# Reviewing substitutions in a minibinder against a haloacid dehalogenase

A histidine marks this site on the haloacid dehalogenase from an Oceanospirillaceae bacterium. In the starting model, it lies against the first helix of a 77-residue minibinder and hydrogen bonds to its backbone. All structures and effects described here come from computational prediction, and real binding may differ.

Target sequence: MIKALTFDLDDTLWAVSPVIHAANKVLMDWLSQHAPAFAERYTIKDFNHLRDEVLLHQPLLAHDMSRLRLALLELGLARCGYRPTEATQLAAEGFKVYFAARNQVDFYPQAIRQLEQLHQDYTLGALSNGNADLKLVGLDHLFAFGFSAGQVGISKPAPDMFVQALEHMQIPAHSVIHIGDNPDADILGAQNVGMHTVWVNLDQQVWPSHQVPASAEITHLEQLADTIKRLHKELDK

Starting binder sequence: MSRRYRERIIQAIIALARWLMARASSRHRREIRKLYRRYAEEARRSGSEDEVQELFYALLRELREFNDDDDDEFIFF

Predicted complex (target, then binder):
């Protein structure tokens, strides 16, 4: 009997690129007003180089997108002549502005309606390699919990985030369906811990031939609740 | 070197590859997948923390060849 559903967030429930692009613009506008030396020296494209320099010395920050952005901002601010305490404060304030905007997502069609249907019958949890905030995106009334790579210390497809969800719920993996768009991080990751899987394939991608297929596939979120109910009935047999 | 640190670096390699594959052509996705698998396997065989960190840095350099230079986006953060 299926008791819970776990969901990837970015690119499963909304497109991530447009919201990050808008949030970066908000951040750069804020920096032009509050840290003009930084905005004079760096464009958003330069963040890629600052990120790589941070990762050279702290590679594990690849698992924590919030701390990685804080660190790259602090590095860039220090290079612009802001004193250490001021660089830390400006990075923290700039990140808060960015983070508020990063959570202004545009849900895919049907996403909220489908989640509302499923919430009536299943515990919903979020498992994300990103840093979207369930409260700020407006999902905390539907989701019982969320775990991120930053909180757990390691990204999907590693088992750690999935295992933490199972320990939190105190249910076996075969009572959980994981829903996500990424064939490796979501589908292979969830299969490896014994969960059932639904692949969200909105871009007509071909399933990798060397991998075990997901338990089901959908090509539009309007299919989600009916697909979950059908899969649940099949698994009870 | 602890087995947990090695595994976290291996998964960081995979995370970086995923970031770039999300934006890459189908041919570049194949090349990026070959790269991260090679570096991940080398990291599993490494006997020192310094060697694993050098592998991660070498991967960052090779993955830069697949970045889109005309893009003003910074999408992974």

That histidine is the target's His63. The binder's first helix also covers the target's Pro59, Leu60 and Ile154, its third helix meets Asp52, Leu55 and Leu56, and its acidic, aromatic tail reaches toward His21 and Arg69. Every substitution is in the binder, and each candidate is built on the best design so far.

## p.Ile9Tyr

If p.Ile9Tyr is tested, it is predicted to come out behind the starting design. On the first helix, both isoleucine and tyrosine rest against the target's Pro59 and Leu60, so the contacts do not explain the loss. A flat ring with a polar tip may fit this nonpolar patch less well. Ile9 stays.

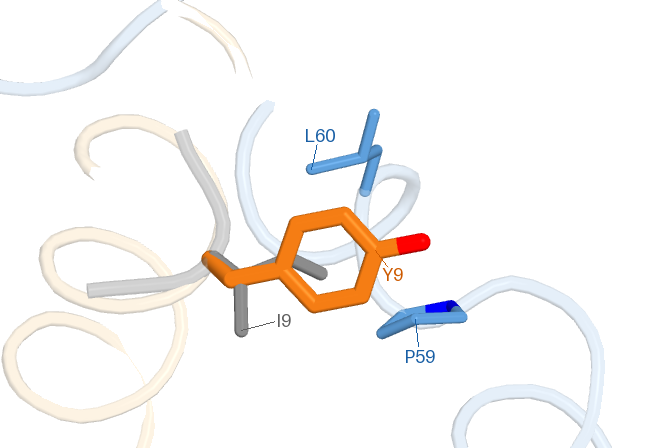
The p.Ile9Tyr substitution beside target Pro59 and Leu60, with the old side chain gray, the new one orange and target residues blue. In every panel, a dashed line is a polar contact in that particular model; the text counts only contacts that most of the models share.

## p.Arg8Leu and p.Tyr57Lys

Against the starting design, the candidate with p.Arg8Leu and p.Tyr57Lys roughly ties on predicted affinity. Leucine on the first helix keeps arginine's contacts with the target's Leu60, Ile154 and His63 but gives up the hydrogen bond to the Gly153 backbone. On the third helix, lysine lies against target Leu56 as tyrosine does. Preserved packing may be enough here. Neither substitution is kept.

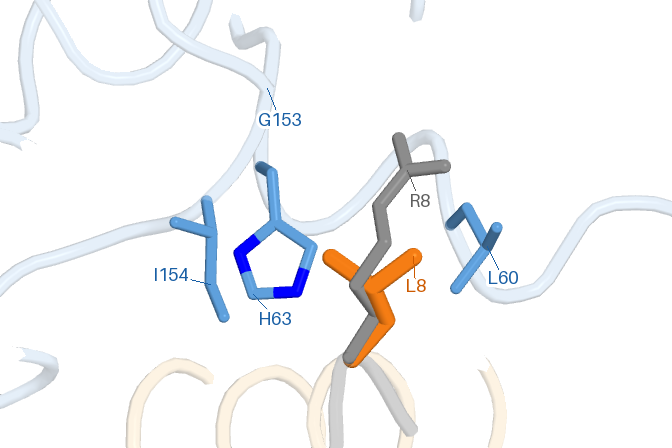
The p.Arg8Leu substitution with target Leu60, His63, Gly153 and Ile154.

## p.Ala12Met and p.Phe76Tyr

In the model, p.Ala12Met with p.Phe76Tyr appears to compromise binding severely. The original Ala12 sits against the target's His63, while Phe76 in the tail only grazes target Met65. The candidate cannot be placed reliably on the target. Crowding by the longer methionine is plausible, but the pair does not isolate a cause. Both are discarded.

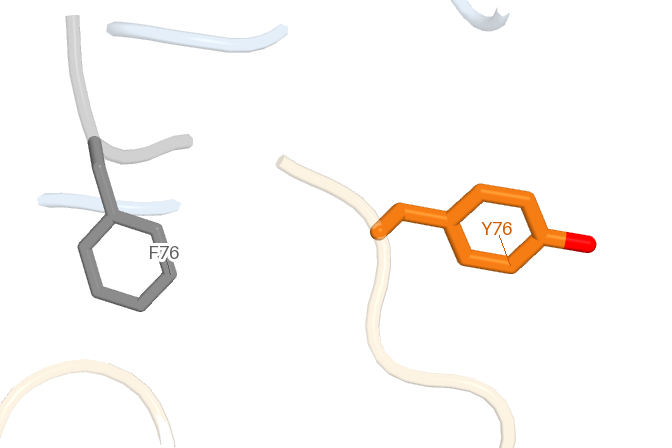
The p.Phe76Tyr substitution, with the candidate laid onto the earlier pose and no target residue close enough to draw.

## p.Arg18His and p.Phe56Met

Introduced together, p.Arg18His and p.Phe56Met are a predicted improvement for binding. Arginine on the first helix only rests on the target's Asn182, whereas histidine also hydrogen bonds to it. On the third helix, methionine retains phenylalanine's contact with target Pro59 but leaves Leu55. Elsewhere, binder Leu16 settles against target Leu55 and Ala62, and binder Arg33 forms a salt bridge with target Asp184. The gain cannot be assigned to either substitution, and both are carried forward.

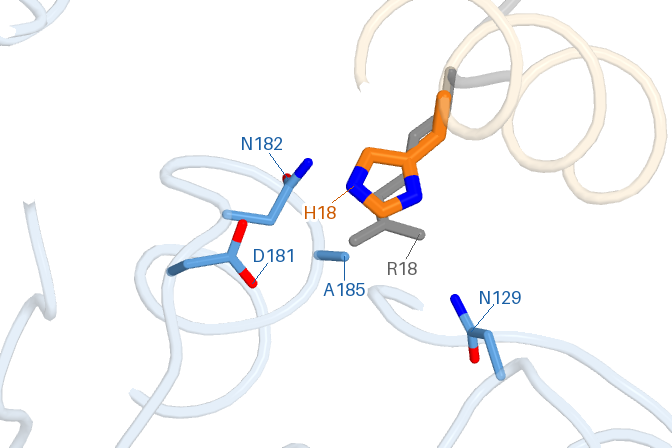
The p.Arg18His substitution with target Asn129, Asp181, Asn182 and Ala185.

## p.Phe77Ile

Taken alone, p.Phe77Ile is expected to leave binding about as tight as in the best design so far. The terminal phenylalanine touches the target's Met65 and bonds to Tyr98 through its backbone. Isoleucine keeps these interactions, adds packing on target Val16 and Ile20, and makes a backbone hydrogen bond to Arg69. The wider contact brings no clear advantage, so Phe77 remains.

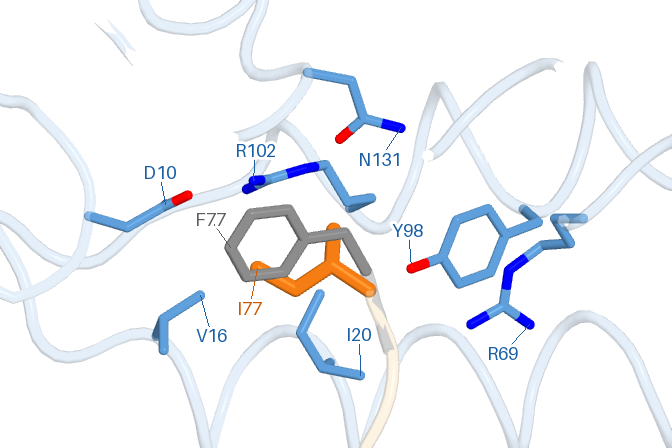
The p.Phe77Ile substitution with target residues including Val16, Ile20, Arg69 and Tyr98.

## p.Glu73Asp and p.Phe77Ile

If p.Glu73Asp and p.Phe77Ile are tested together, they should come out level with the best design so far in predicted binding. Glu73 in the tail touches the target's His21 and bonds to Asn48 through its backbone, while the shorter aspartate finds no lasting partner. Ile77 trades target Met65 and Tyr98 for Val16 and Ile20. These tail contacts seem exchangeable, and neither substitution is adopted.

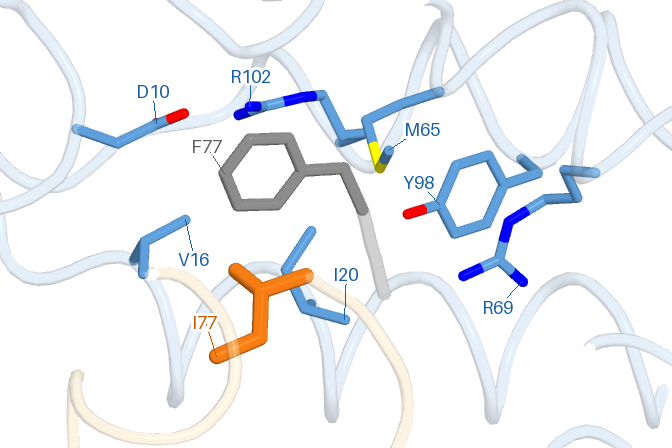
The p.Phe77Ile substitution with target residues including Val16, Ile20, Met65 and Tyr98.

## p.Ala12Arg

Against the best design so far, the p.Ala12Arg candidate loses heavily on predicted affinity. Alanine's methyl group fits against the target's His63, but with arginine no dependable complex emerges. This single substitution shows that position 12 is sensitive on its own. As with methionine, the likely problem is a long side chain where the helix runs close to the target. Ala12 stays.

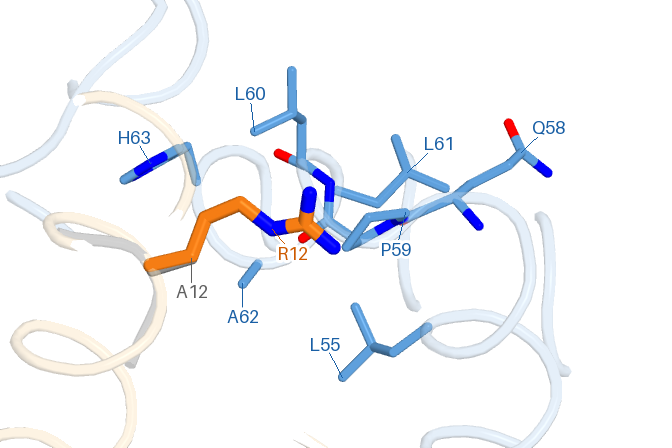
The p.Ala12Arg substitution laid onto the earlier pose, near target residues including Pro59, Leu60, Ala62 and His63.

## p.Arg29Leu

By the prediction, p.Arg29Leu appears neutral for binding. On the second helix, arginine and leucine alike merely brush the target's Gln205. Removing the charge probably matters little because the position is so peripheral. The substitution is not kept.

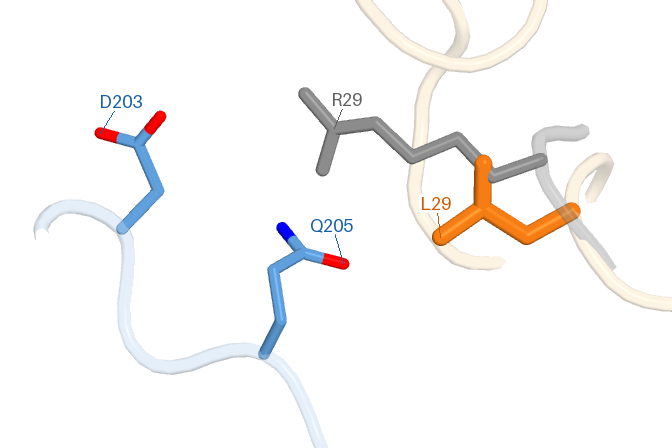
The p.Arg29Leu substitution near target Asp203 and Gln205.

## p.Ala22Lys

Introduced into this binder, p.Ala22Lys is a modelled improvement for binding. Alanine on the first helix scarcely reaches the target's Asp11. Lysine spans the gap, forming a salt bridge with Asp11 and packing on target Val16. Its charged tip and hydrocarbon stem seem well matched to an acid beside a nonpolar residue, even though binder Phe76 loses contact with target Arg51. Lys22 is carried forward.

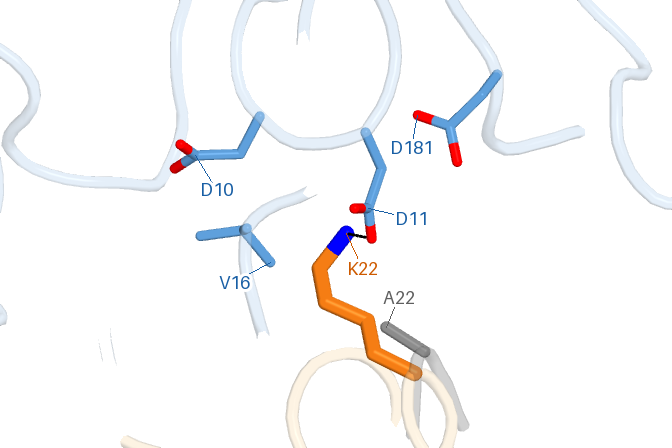
The p.Ala22Lys substitution with target Asp10, Asp11, Val16 and Asp181.

## p.Arg4Gln, p.Tyr5Ile and p.Ala12Pro

Taken together, p.Arg4Gln, p.Tyr5Ile and p.Ala12Pro are predicted to bind the target far less tightly than the best design so far. The original first-helix residues supply a salt bridge to the target's Asp160 and packing on Leu60 and His63, respectively. No credible pose remains after the change. Proline can disrupt a helix and glutamine lacks arginine's charge, but their shares of the loss are unknown. All are dropped.

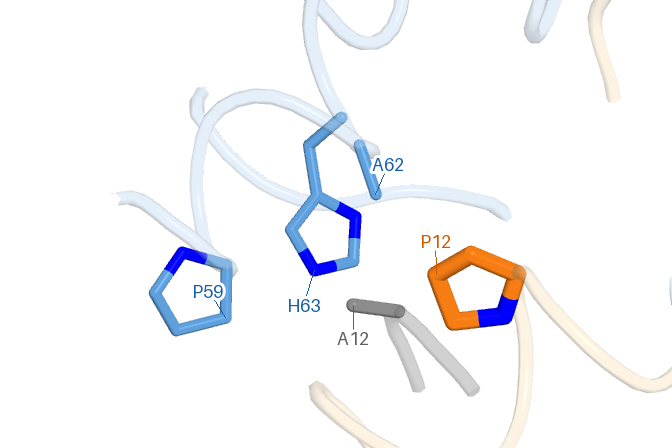
The p.Ala12Pro substitution beside target Pro59, Ala62 and His63.

## p.Ile9Val and p.Arg29Gly

If p.Ile9Val and p.Arg29Gly are tested, they are expected to fall behind the best design so far. The shorter valine keeps the target's Pro59 but misses Leu60. Glycine gives up a faint touch on target Gln205 and may loosen the second helix. Binder His18 and Lys22 gain polar contacts, but binder Arg4 loses target Asp160, and binder Trp19 leaves target Met65 and Gly130. Along with the tyrosine result, this suggests that isoleucine suits position 9, although glycine could contribute to the loss. Neither is retained.

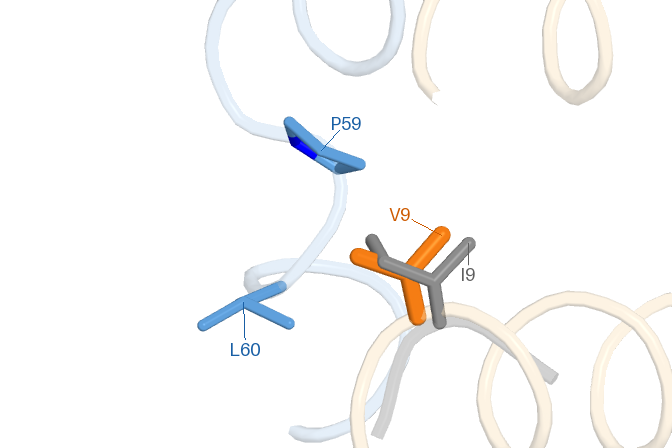
The p.Ile9Val substitution beside target Pro59 and Leu60.

## p.Gln11Lys, p.Leu16Tyr and p.Phe74Asn

Against the best design so far, the candidate with p.Gln11Lys, p.Leu16Tyr and p.Phe74Asn loses by a wide margin on computed affinity. On the first helix, Lys11 keeps the target's Ile154 but loses Ala158, and Tyr16 keeps Leu55 while exchanging Ala62 for a hydrogen bond and packing with Arg51. In the tail, Phe74 covers target Ser17, Ile20 and His21, whereas the small, polar asparagine hardly meets Asn48. Binder Arg64 also loses its salt bridge to target Asp52. Lost aromatic packing is one possible cause among several, and all are discarded.

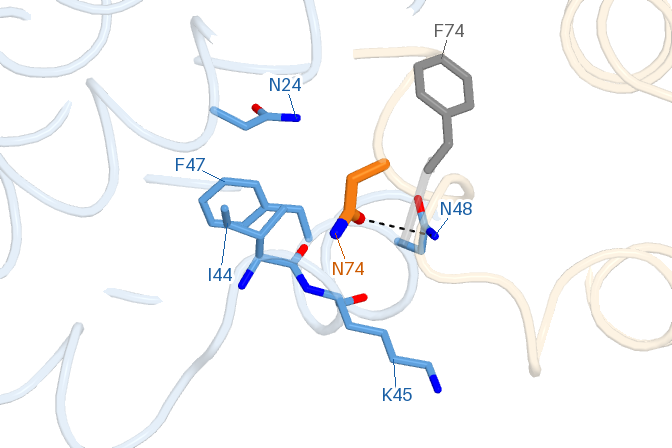
The p.Phe74Asn substitution, with the old binder laid onto the new pose, near target Asn24, Ile44, Lys45, Phe47 and Asn48.

## p.Ala15Asn and p.Asp70Ser

In the model, p.Ala15Asn with p.Asp70Ser appears to make little difference to binding. Alanine on the first helix just skims the target's Ser155. Asparagine hydrogen bonds to Ser155 and the Ala62 backbone and rests on Asn129, but binder Leu16 shifts from target Leu55 and Ala62 to Arg51. The new bonds may be offset by that shift. Neither residue at tail position 70 holds a target contact. The pair is not adopted.

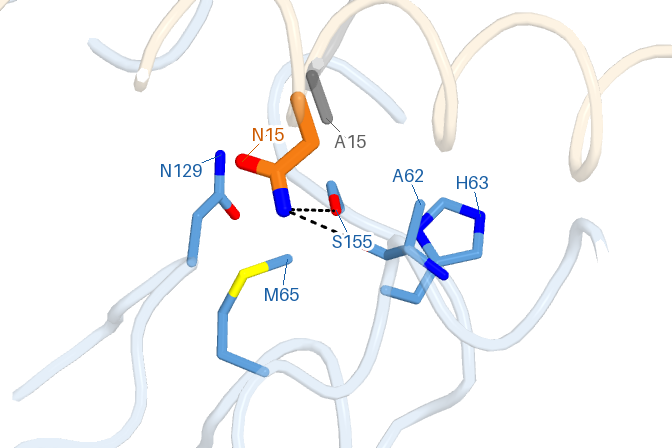
The p.Ala15Asn substitution with target Ala62, His63, Met65, Asn129 and Ser155.

## p.Ala15Asn and p.Arg23Leu

Introduced together, p.Ala15Asn and p.Arg23Leu are a neutral change for predicted binding. Asn15 now hydrogen bonds to the target's Asn129 as well as Ser155 and the Ala62 backbone. Farther along the first helix, leucine packs on target Ser17 and Ile20, where arginine only grazes Ser17. Binder Leu16 again leaves target Leu55 and Ala62, perhaps cancelling the gains. Neither substitution is kept.

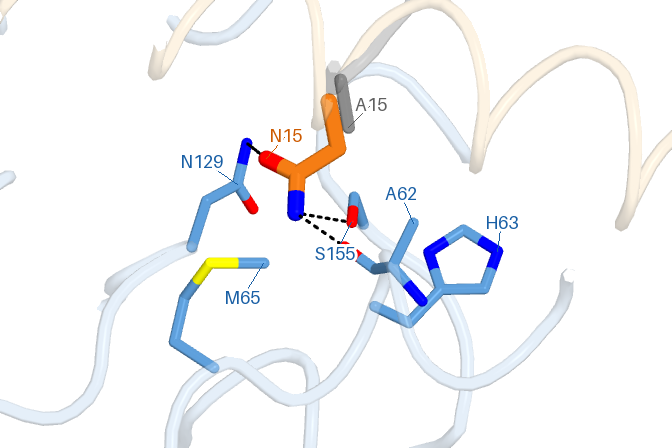
The p.Ala15Asn substitution among target Ala62, His63, Met65, Asn129 and Ser155.

## p.Phe77Ile with Lys22 present

Taken alone, p.Phe77Ile is predicted to bind about as tightly as the best design so far, which now includes Lys22. Here phenylalanine lies on the target's Arg51, Arg69 and Leu72, while isoleucine lies on Ile20, Met65, Gly130 and Asn131. Binder Phe76 takes up contacts with target Arg51 and Arg69. The tail seems able to rearrange around either hydrophobic residue, and Phe77 stays.

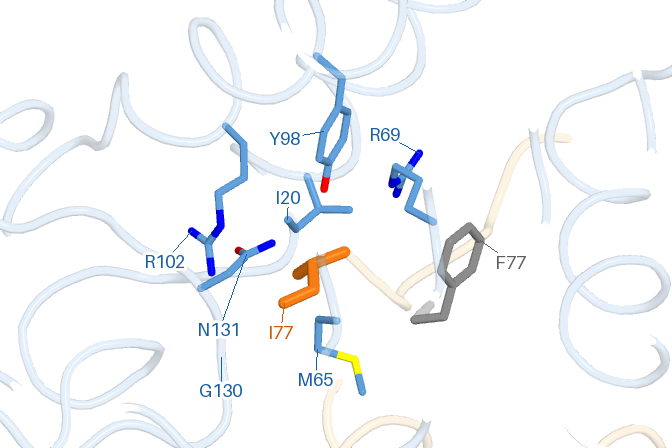
The p.Phe77Ile substitution, with the old binder laid onto the new pose, near target residues including Ile20, Met65, Arg69, Gly130 and Asn131.

## p.Ala15Asn, p.Leu60Met and p.Ile75Ala

If p.Ala15Asn, p.Leu60Met and p.Ile75Ala are tested together, they are predicted to come out ahead of the best design so far. Asn15 again bonds to the target's Ala62 backbone, Asn129 and Ser155. On the binder's third helix, Met60 keeps target Leu55 but leaves Asp52. In the tail, Ala75 gives up isoleucine's packing on target Ile44 and only brushes Asn48.

The earlier Asn15 candidates tie, so its hydrogen bonds alone are an unconvincing explanation. The other substitutions may let the binder settle better, but the contacts do not establish this. All three are carried forward.

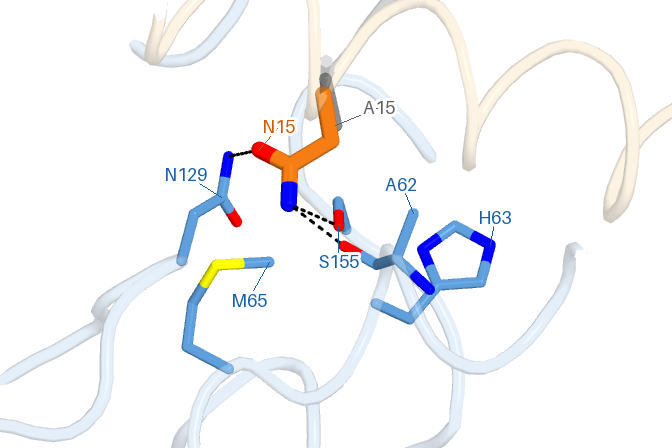
The p.Ala15Asn substitution surrounded by target Ala62, His63, Met65, Asn129 and Ser155.

## p.Arg33Lys

Against the best design so far, the p.Arg33Lys candidate loses on predicted affinity. Arginine on the second helix forms a salt bridge with the target's Asp184, while lysine holds no persistent contact despite having the same charge. Arginine's longer reach and broad guanidinium group probably suit this carboxylate better. Arg33 stays.

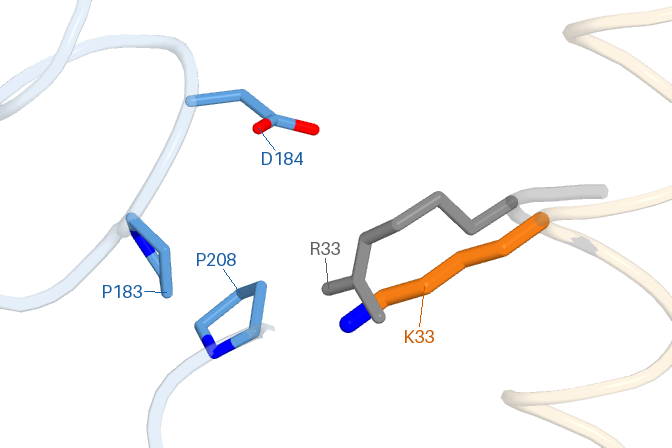
The p.Arg33Lys substitution near target Pro183, Asp184 and Pro208.

## p.Arg33Met, p.Phe74Tyr and p.Phe76Ala

By the prediction, combining p.Arg33Met, p.Phe74Tyr and p.Phe76Ala appears to compromise binding. Uncharged methionine loses the bridge to the target's Asp184. In the tail, Tyr74 keeps target Ser17 and His21 and adds Pro18. Ala76 gives up the ring's packing on target Phe47, Arg69 and Leu72, touching Ile44 and Asn24 instead. The lost bridge agrees with the lysine result, though the lost ring may also matter. None is kept.

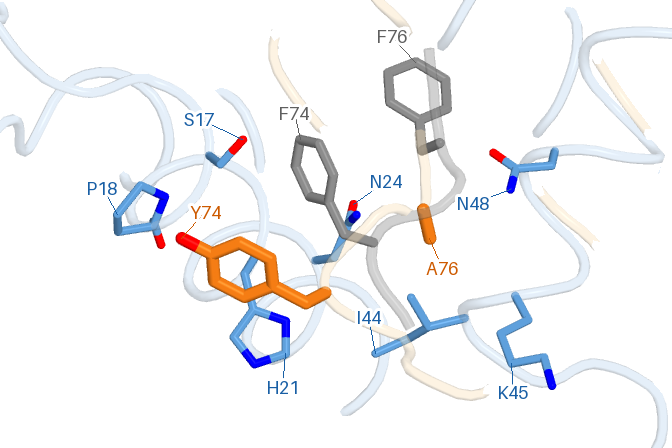
The p.Phe76Ala and p.Phe74Tyr substitutions with target residues including Ser17, Pro18, His21, Asn24 and Ile44.

## The resulting design

The best design overall carries p.Ala15Asn, p.Arg18His, p.Ala22Lys, p.Phe56Met, p.Leu60Met and p.Ile75Ala. It is predicted to bind far better than the starting design, with a confidently modelled interface. His18 and Met56 are no longer among its steady contacts, so their contribution remains uncertain.

Final binder sequence: MSRRYRERIIQAIINLAHWLMKRASSRHRREIRKLYRRYAEEARRSGSEDEVQELMYALMRELREFNDDDDDEFAFF

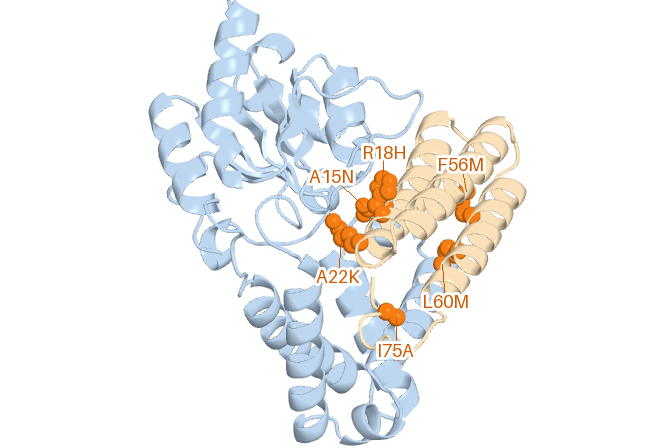
The whole final complex, with the target pale blue, the binder pale orange and side chains that differ from the start as orange spheres.

## What this target wants from a binder

The predictions favor a first helix that lies close to the target, with a small alanine at binder position 12 against His63 and isoleucine at position 9 over target Pro59 and Leu60. Target acids are best met by basic side chains that can reach them. Single substitutions support binder Lys22 for Asp11 and Arg33 for Asp184. Binder Arg4, Arg37 and Arg64 also form modelled bridges, to target Asp160, Asp184 and Asp52, respectively.

Binder Asn15 suits the polar patch at target Asn129 and Ser155, though its predicted benefit appears only alongside Met60 and Ala75. Binder Trp19 covers target Val16, Met65 and Gly130. Aromatic rings at tail positions 74 and 76 are worth retaining, on evidence from combined substitutions, while position 77 accepts phenylalanine or isoleucine.

The predictions argue against long side chains or proline at position 12, tyrosine at position 9 and replacing Arg33. They also caution against choosing a substitution simply because it adds contacts, since several such candidates only tie.